The binder covered a largely helical surface of a bacterial DUF3791 domain-containing protein. One part of this surface, near the target's N-terminus, was mostly nonpolar, while the other presented a tyrosine among several arginines. The starting design was a 91-residue minibinder that met the surface with its first and third helices.

Target sequence: MNPSEIQQALAFAAMCVDATAKVEGCSRREMYRRLRDVGLIHGLTSQLDPLHTQSMEYVVEDLLKALHRLESSIN

Starting binder sequence: MNFEEIIDDLIEIALDFFEDIFGLSDEIIEKIIRKLEKKGPPKFEKIIEKLSNGDGDEDVLAVALREVISIIVRAVKEVMDDDDDDEEEEQ

Predicted structure:
Amino acid sequence: MNPSEIQQALAFAAMCVDATAKVEGCSRREMYRRLRDVGLIHGLTSQLDPLHTQSMEYVVEDLLKALHRLESSIN
Amino acid sequence: MNFEEIIDDLIEIALDFFEDIFGLSDEIIEKIIRKLEKKGPPKFEKIIEKLSNGDGDEDVLAVALREVISIIVRAVKEVMDDDDDDEEEEQ
Repeated sequence: MNPSEIQQALAFAAMCVDATAKVEGCSRREMYRRLRDVGLIHGLTSQLDPLHTQSMEYVVEDLLKALHRLESSIN
Repeated sequence: MNFEEIIDDLIEIALDFFEDIFGLSDEIIEKIIRKLEKKGPPKFEKIIEKLSNGDGDEDVLAVALREVISIIVRAVKEVMDDDDDDEEEEQ
């Protein structure tokens, strides 16, 4: 993966983490940890093209649904 | 809103991401942190001004996040390239 692709992927992931944290009402660091722990950070960085063409609001909504579902399955 | 905390959070997140993906050693992470401490503050201060003037606008936030990440990625690349370049006579 070249540096430009890494920068774009990480920037997108950071925007998603920030937006998701805002909606969920937790800190950015906590949201990052939660997403990382269930494997969603790698999904964000590896699916840049499909997710990048959608609105951030739509991405956040899908991401929170996935997060809550995955966290519930750990119990 | 504490924009300095936003930048600190982004640095921590990015470094954790790079450590995980590239398996960076503690020594490399320390070098990146030192580079960010030397080169970062003037650039981060400009970004904080943009965020403050944007009054929570998502477009302004998105631009600021990209700029912070670009600064971090550049620092990572420079540290990794310096390990290679230091061994060349032409550099």

All structures and binding effects described here were model predictions, and experiments might show otherwise. Each variant was made from, and compared with, the best design up to that point, termed the parent sequence. Mutations always refer to the binder.

## Variant 1: F22W/R66T

In the F22W/R66T mutant, predicted target binding was diminished. The larger Trp22 rested against target Ile6, which Phe22 had only grazed. Binder Arg66 had brushed target Gln7, Ala11 and His52, whereas Thr66 brushed only Ala11, and binder Ser70 lost its contact with target Gln7. Neither mutation could be blamed alone, and neither was kept.

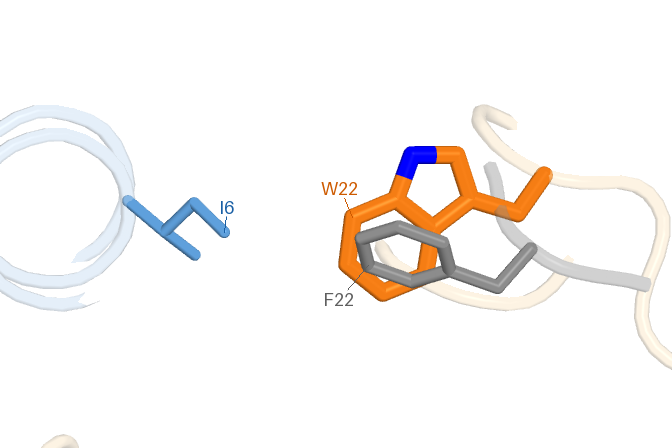
F22W beside target Ile6, with the old side chain in gray, the new one in orange and the target residue in blue. Throughout, dashed lines are the polar contacts of just the one model drawn; some don't hold up in repeat predictions, and the text doesn't count them.

## Variant 2: I13H/F17I

In terms of predicted binding, the I13H/F17I variant was severely impaired. In helix 1 of the parent sequence, Ile13 lay against target Tyr32, and Phe17 against target Leu10 and Thr45. The variant could not be placed reliably on the target, perhaps because a polar histidine and a smaller isoleucine disturbed both patches at once.

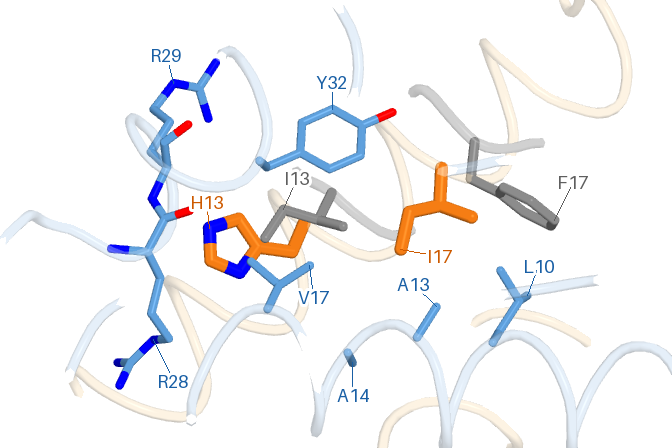
I13H and F17I among target residues including Leu10, Arg28, Arg29 and Tyr32.

## Variant 3: F17L/I69A

The computed effect of F17L/I69A was to reduce binding. Leu17 retained target Leu10 but lost Thr45. In helix 3, Ile69 had spanned target Gln7, Leu10 and Ala11, whereas alanine reached only Leu10. A new contact between binder Ala14 and target Leu10 apparently did not make up for the two smaller side chains.

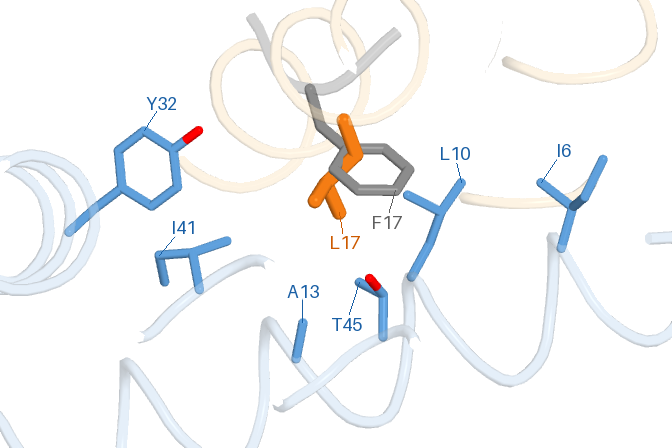
F17L with surrounding target residues, including Leu10, Tyr32 and Thr45.

## Variant 4: D16F/S70N

Against the parent sequence, D16F/S70N was predicted to be far worse. Binder Asp16 had packed against and hydrogen-bonded to target Tyr32 while forming a salt bridge with Arg36, and binder Ser70 had touched target Gln7. Phenylalanine could supply neither polar bond, but without a dependable model of the complex the cause remained unresolved.

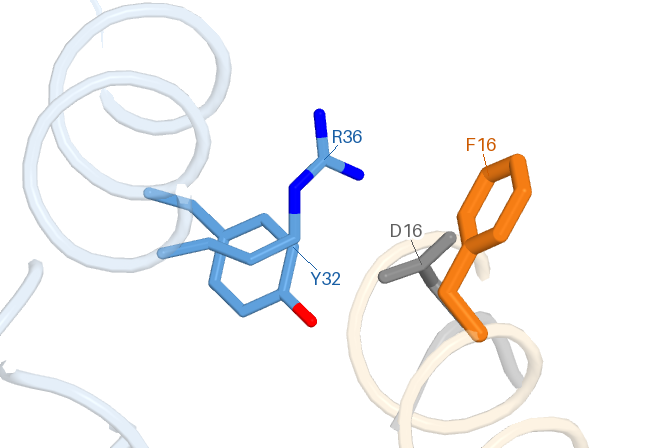
D16F laid onto the earlier design's pose, beside target Tyr32 and Arg36.

## Variant 5: E12F

The prediction flagged E12F as a possible gain in affinity. Glu12, in helix 1, had both packed against target Arg29 and formed a salt bridge with it, and phenylalanine kept only the packing. An aromatic ring can lie along an arginine's aliphatic stem or flat charged tip, which may have been worth more than an exposed ion pair. Although binder Ser70 lost contact with target Gln7, this variant became the parent sequence.

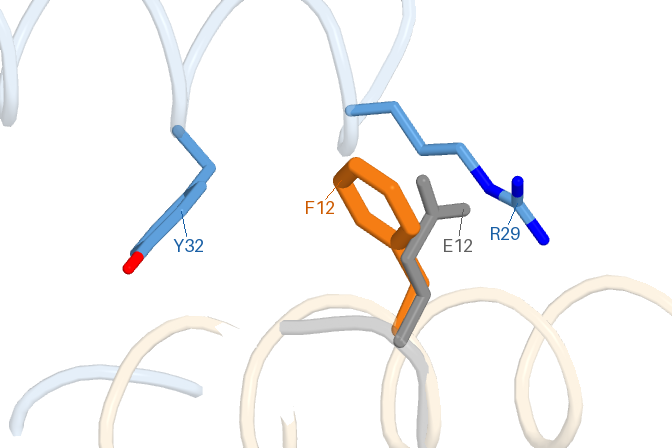
E12F beside target Arg29 and Tyr32.

## Variant 6: I21K/L65I

Modelled binding to the target improved after I21K/L65I. Neither Ile21 in this parent sequence nor its lysine replacement held a persistent target contact. In helix 3, Ile65 lay against target Met15 as leucine had, and binder Arg66 now joined it there. The branched isoleucine may have adjusted the local packing, or lysine may have better suited a position facing solvent. Both mutations were carried forward.

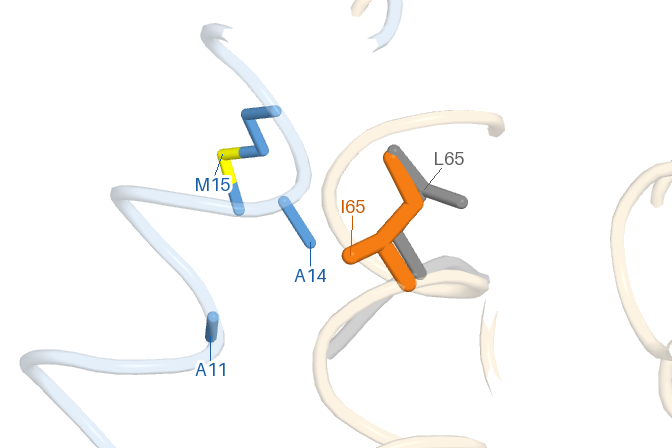
L65I beside target Ala11, Ala14 and Met15.

## Variant 7: F17L

The single mutant F17L showed diminished target binding in the prediction. Leucine preserved the contact with target Leu10 but exchanged Thr45 for Tyr32. With the mutation now isolated, the result suggested that hydrophobicity alone was insufficient at binder position 17, and that the broad phenyl ring fitted this site better.

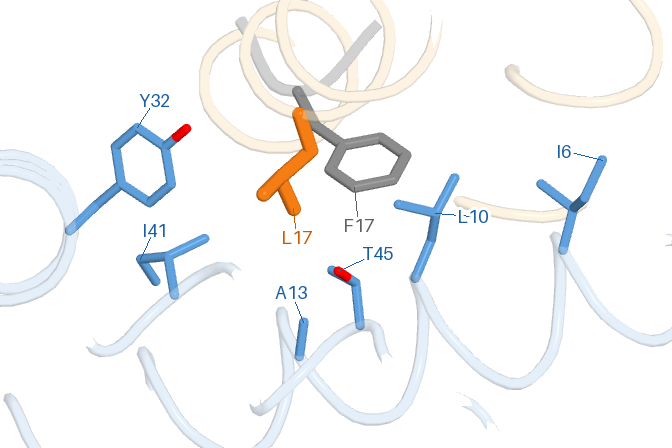
F17L amid target residues including Leu10, Tyr32 and Thr45.

## Variant 8: D16I

As for computed binding, the D16I variant was essentially unchanged. Isoleucine still leaned on target Tyr32, but lost the hydrogen bond to it and the salt bridge to target Arg36. Binder Asp20 paired with that arginine instead, which may explain why the polar bonds of Asp16 appeared dispensable. The mutation was not adopted.

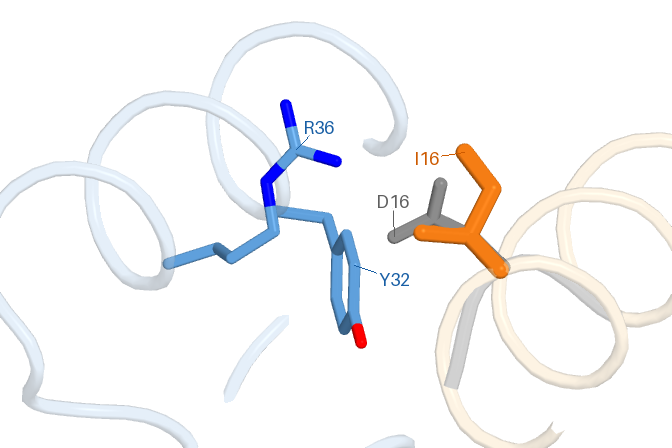
D16I beside target Tyr32 and Arg36.

## Variant 9: I13V/F17R

What I13V/F17R did, in the model, was sharply reduce binding. No credible bound arrangement emerged. Valine shortened the side chain that had met target Tyr32, while arginine put a charge where Phe17 had met target Leu10 and Thr45. Burying that charge would probably be costly, although the two effects were not separated.

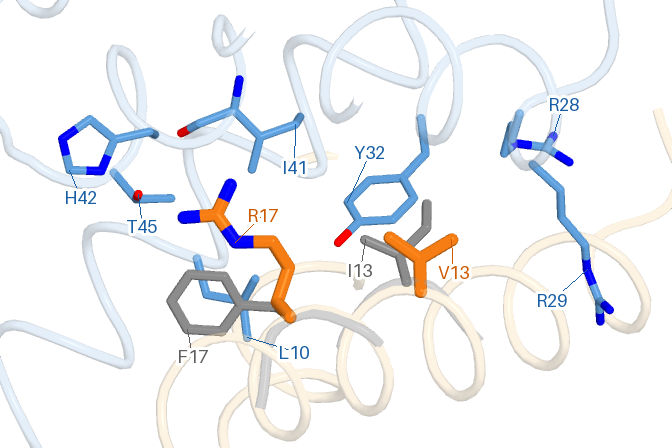
I13V and F17R laid onto the earlier design's pose, near target Leu10, Tyr32 and Thr45.

## Variant 10: F12L/K21Q

Relative to the parent sequence, F12L/K21Q was computed to be worse. Leu12 still contacted target Arg29, and Gln21 skimmed target His42 where lysine had made no lasting contact. However, a backbone hydrogen bond between binder Asp8 and target Arg29 disappeared. This was consistent with a preference for an aromatic ring at position 12, though K21Q may have contributed.

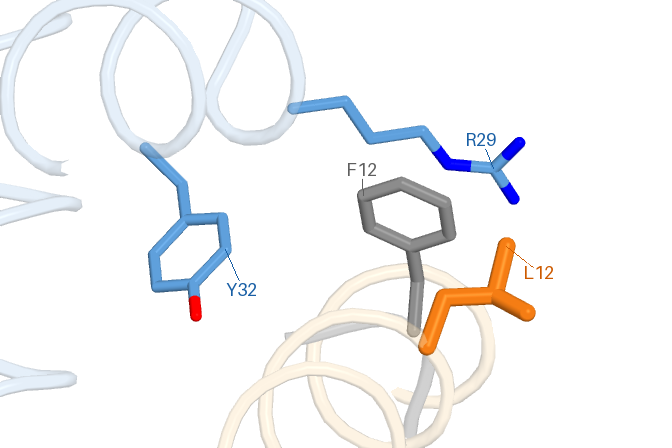
F12L beside target Arg29 and Tyr32.

## Variant 11: I65M

I65M registered as having little apparent effect on predicted affinity. Isoleucine had contacted target Met15, and the longer methionine extended to target Ala14 and Asp18 as well. The cost of ordering a flexible side chain may have cancelled the benefit of this wider reach. Ile65 was retained.

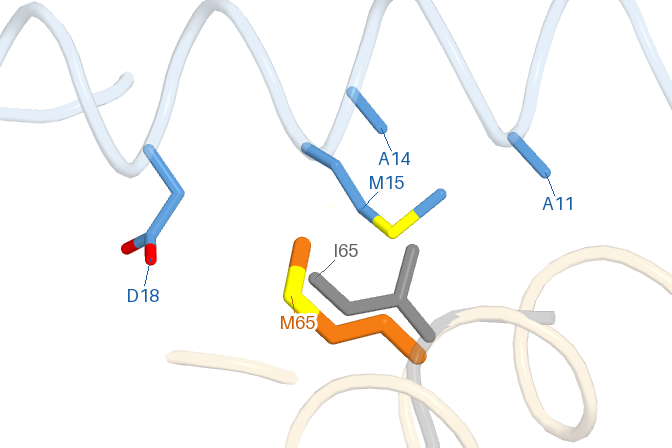
I65M beside target Ala11, Ala14, Met15 and Asp18.

## Variant 12: D16L/A62Y

After D16L/A62Y, binding to the target was expected to improve. Leu16 gave up the polar bonds of aspartate but remained against target Tyr32. In helix 3, Tyr62 settled onto target Met15, which alanine had scarcely reached, and binder Ile13 gained a contact with target Arg28. Since D16I had been neutral, fuller coverage of Met15 was a plausible explanation, but neither mutation was tested alone. Both entered the parent sequence.

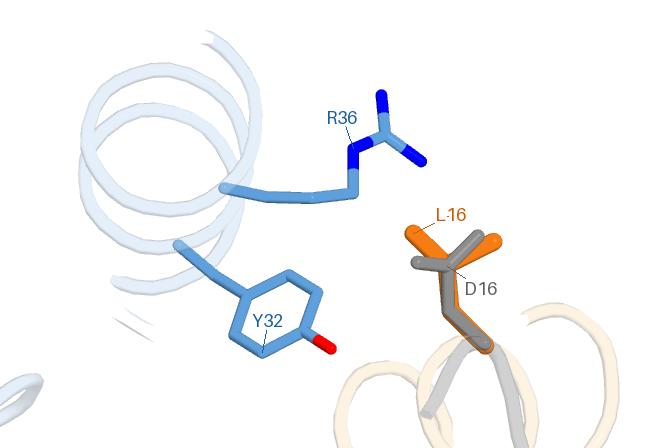
D16L beside target Tyr32 and Arg36.

## Variant 13: D9N/I13W

In the D9N/I13W mutant, predicted target binding was greatly diminished. Binder Asp9 had packed against target Arg28 and Arg29 and formed salt bridges with both, while Ile13 had fitted against target Arg28 and Tyr32. The variant's position on the target was uncertain. Loss of the negative charge, crowding by tryptophan, or both could have been responsible.

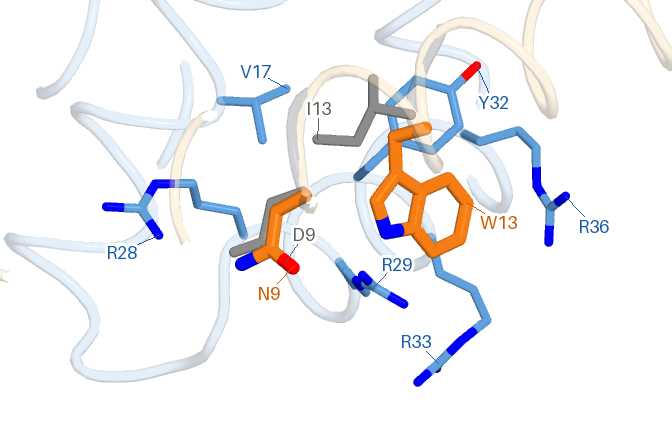
D9N and I13W laid onto the earlier design's pose, near target Arg28, Arg29 and Tyr32.

## Variant 14: V73M

With respect to modelled binding, the V73M variant was strongly impaired. Val73, in helix 3, had contacted target Gln7, and methionine added target Pro3 and Ile6. Along the same helix, Leu61 gained target Met15, and Tyr62 and Ile65 gained target Ala11. In helix 1, however, Phe18 and Phe22 both lost target Ile6, and Asp9 no longer packed against target Arg29. The longer side chain seemed to have shifted the fit toward helix 3 at the expense of helix 1.

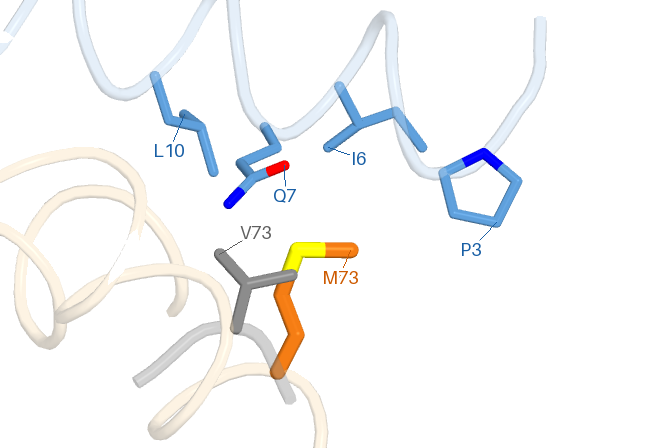
V73M beside target Pro3, Ile6, Gln7 and Leu10.

## Variant 15: D9E/F22K

The predicted effect of D9E/F22K was a large reduction in binding. No trustworthy complex was obtained. Glutamate kept the charge of Asp9, but its extra length may have misaligned the salt bridges to target Arg28 and Arg29. Lysine, meanwhile, placed a charge where Phe22 had by now come to rest against the nonpolar target Ile6.

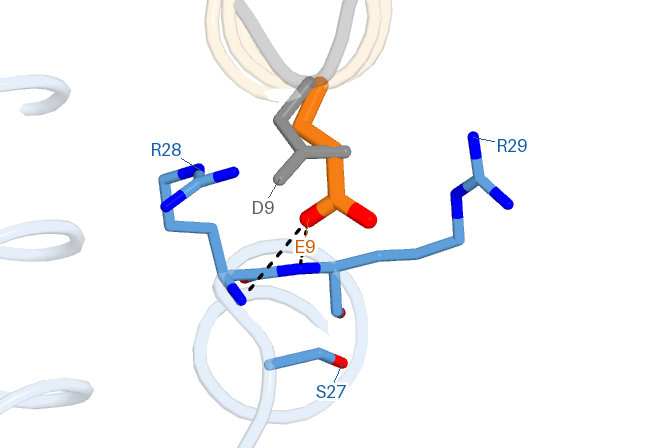
D9E beside target Ser27, Arg28 and Arg29.

## Variant 16: F17V/V73T

Compared with the parent sequence, F17V/V73T was modelled as far worse. The binder found no well-defined placement. Valine was probably too short to span target Leu10 and Thr45 as Phe17 had, in keeping with F17L. Threonine preserved the shape of Val73 but added a hydroxyl beside target Gln7, with unknown effect.

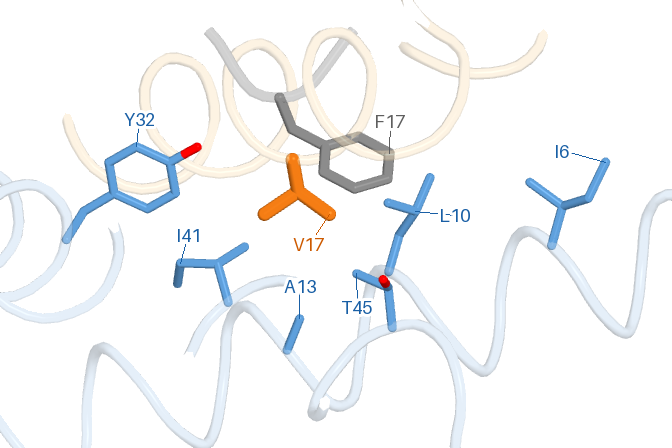
F17V among target residues including Ile6, Leu10 and Thr45.

## Variant 17: E5V/Y62F

E5V/Y62F was flagged for a large predicted loss of affinity. Binder Glu5 had made only glancing contact with target Arg28, Tyr62 had covered target Met15, and the variant could not be positioned with confidence. These contacts did not readily explain so large an effect, although removing a negative charge near the arginines or the tyrosine hydroxyl may have mattered. The parent sequence was kept.

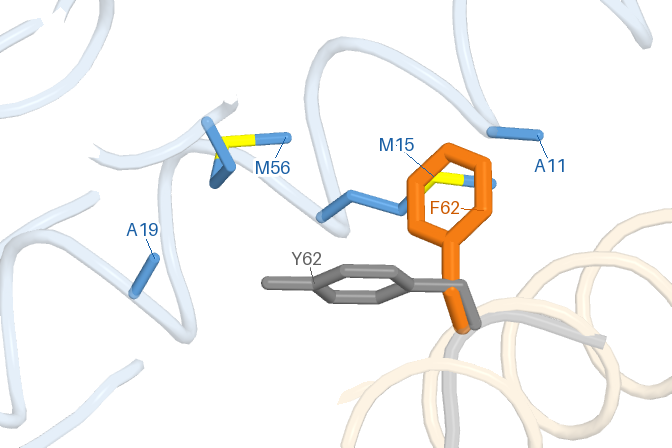
Y62F laid onto the earlier design's pose, near target Ala11, Met15, Ala19 and Met56.

## The resulting design and the target's preferences

The best design was variant 12, which carried E12F/D16L/I21K/A62Y/L65I relative to the start. It was predicted to bind far better than the starting design, and its interface was modelled with confidence.

Final binder sequence: MNFEEIIDDLIFIALLFFEDKFGLSDEIIEKIIRKLEKKGPPKFEKIIEKLSNGDGDEDVLYVAIREVISIIVRAVKEVMDDDDDDEEEEQ

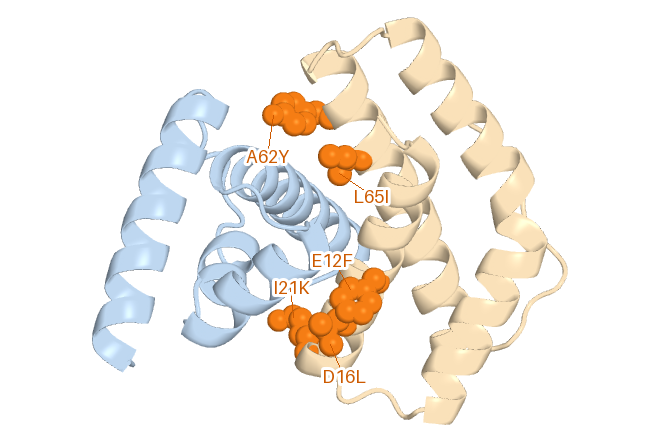
The final complex, with the target in pale blue, the binder in pale orange and the side chains that differ from the start as orange spheres.

At the target's arginine-rich patch, the predictions favored a mixture of acidic and nonpolar residues on binder helix 1. Asp9 paired with target Arg28 and Arg29, and Asp20 with target Arg36. Around these, binder Ile6 and Ile13 lay against target Arg28, an aromatic ring at position 12 against target Arg29, and medium-sized aliphatic side chains at 13 and 16 against target Tyr32.

Along the target's N-terminal helix, the predictions favored closely fitted hydrophobic packing. Binder Phe17 spanned target Leu10 and Thr45, and every variant that replaced it fared worse. Binder Phe18 and Phe22 covered target Ile6, while Ile69 covered target Leu10, Ala11 and Ala14. Binder Tyr62, Ile65 and Arg66 gathered around target Met15, and a compact valine at 73 sat against target Gln7.

The clearest changes to avoid were a smaller side chain at binder position 17 and a longer one at 73. Paired mutations also cautioned, less directly, against altering Asp9 or Ile13, truncating Ile69, placing a charge at 17 or 22, or introducing D16F/S70N or E5V/Y62F. Additional contacts alone did not ensure better predicted binding, particularly when one helix gained them at the other's expense.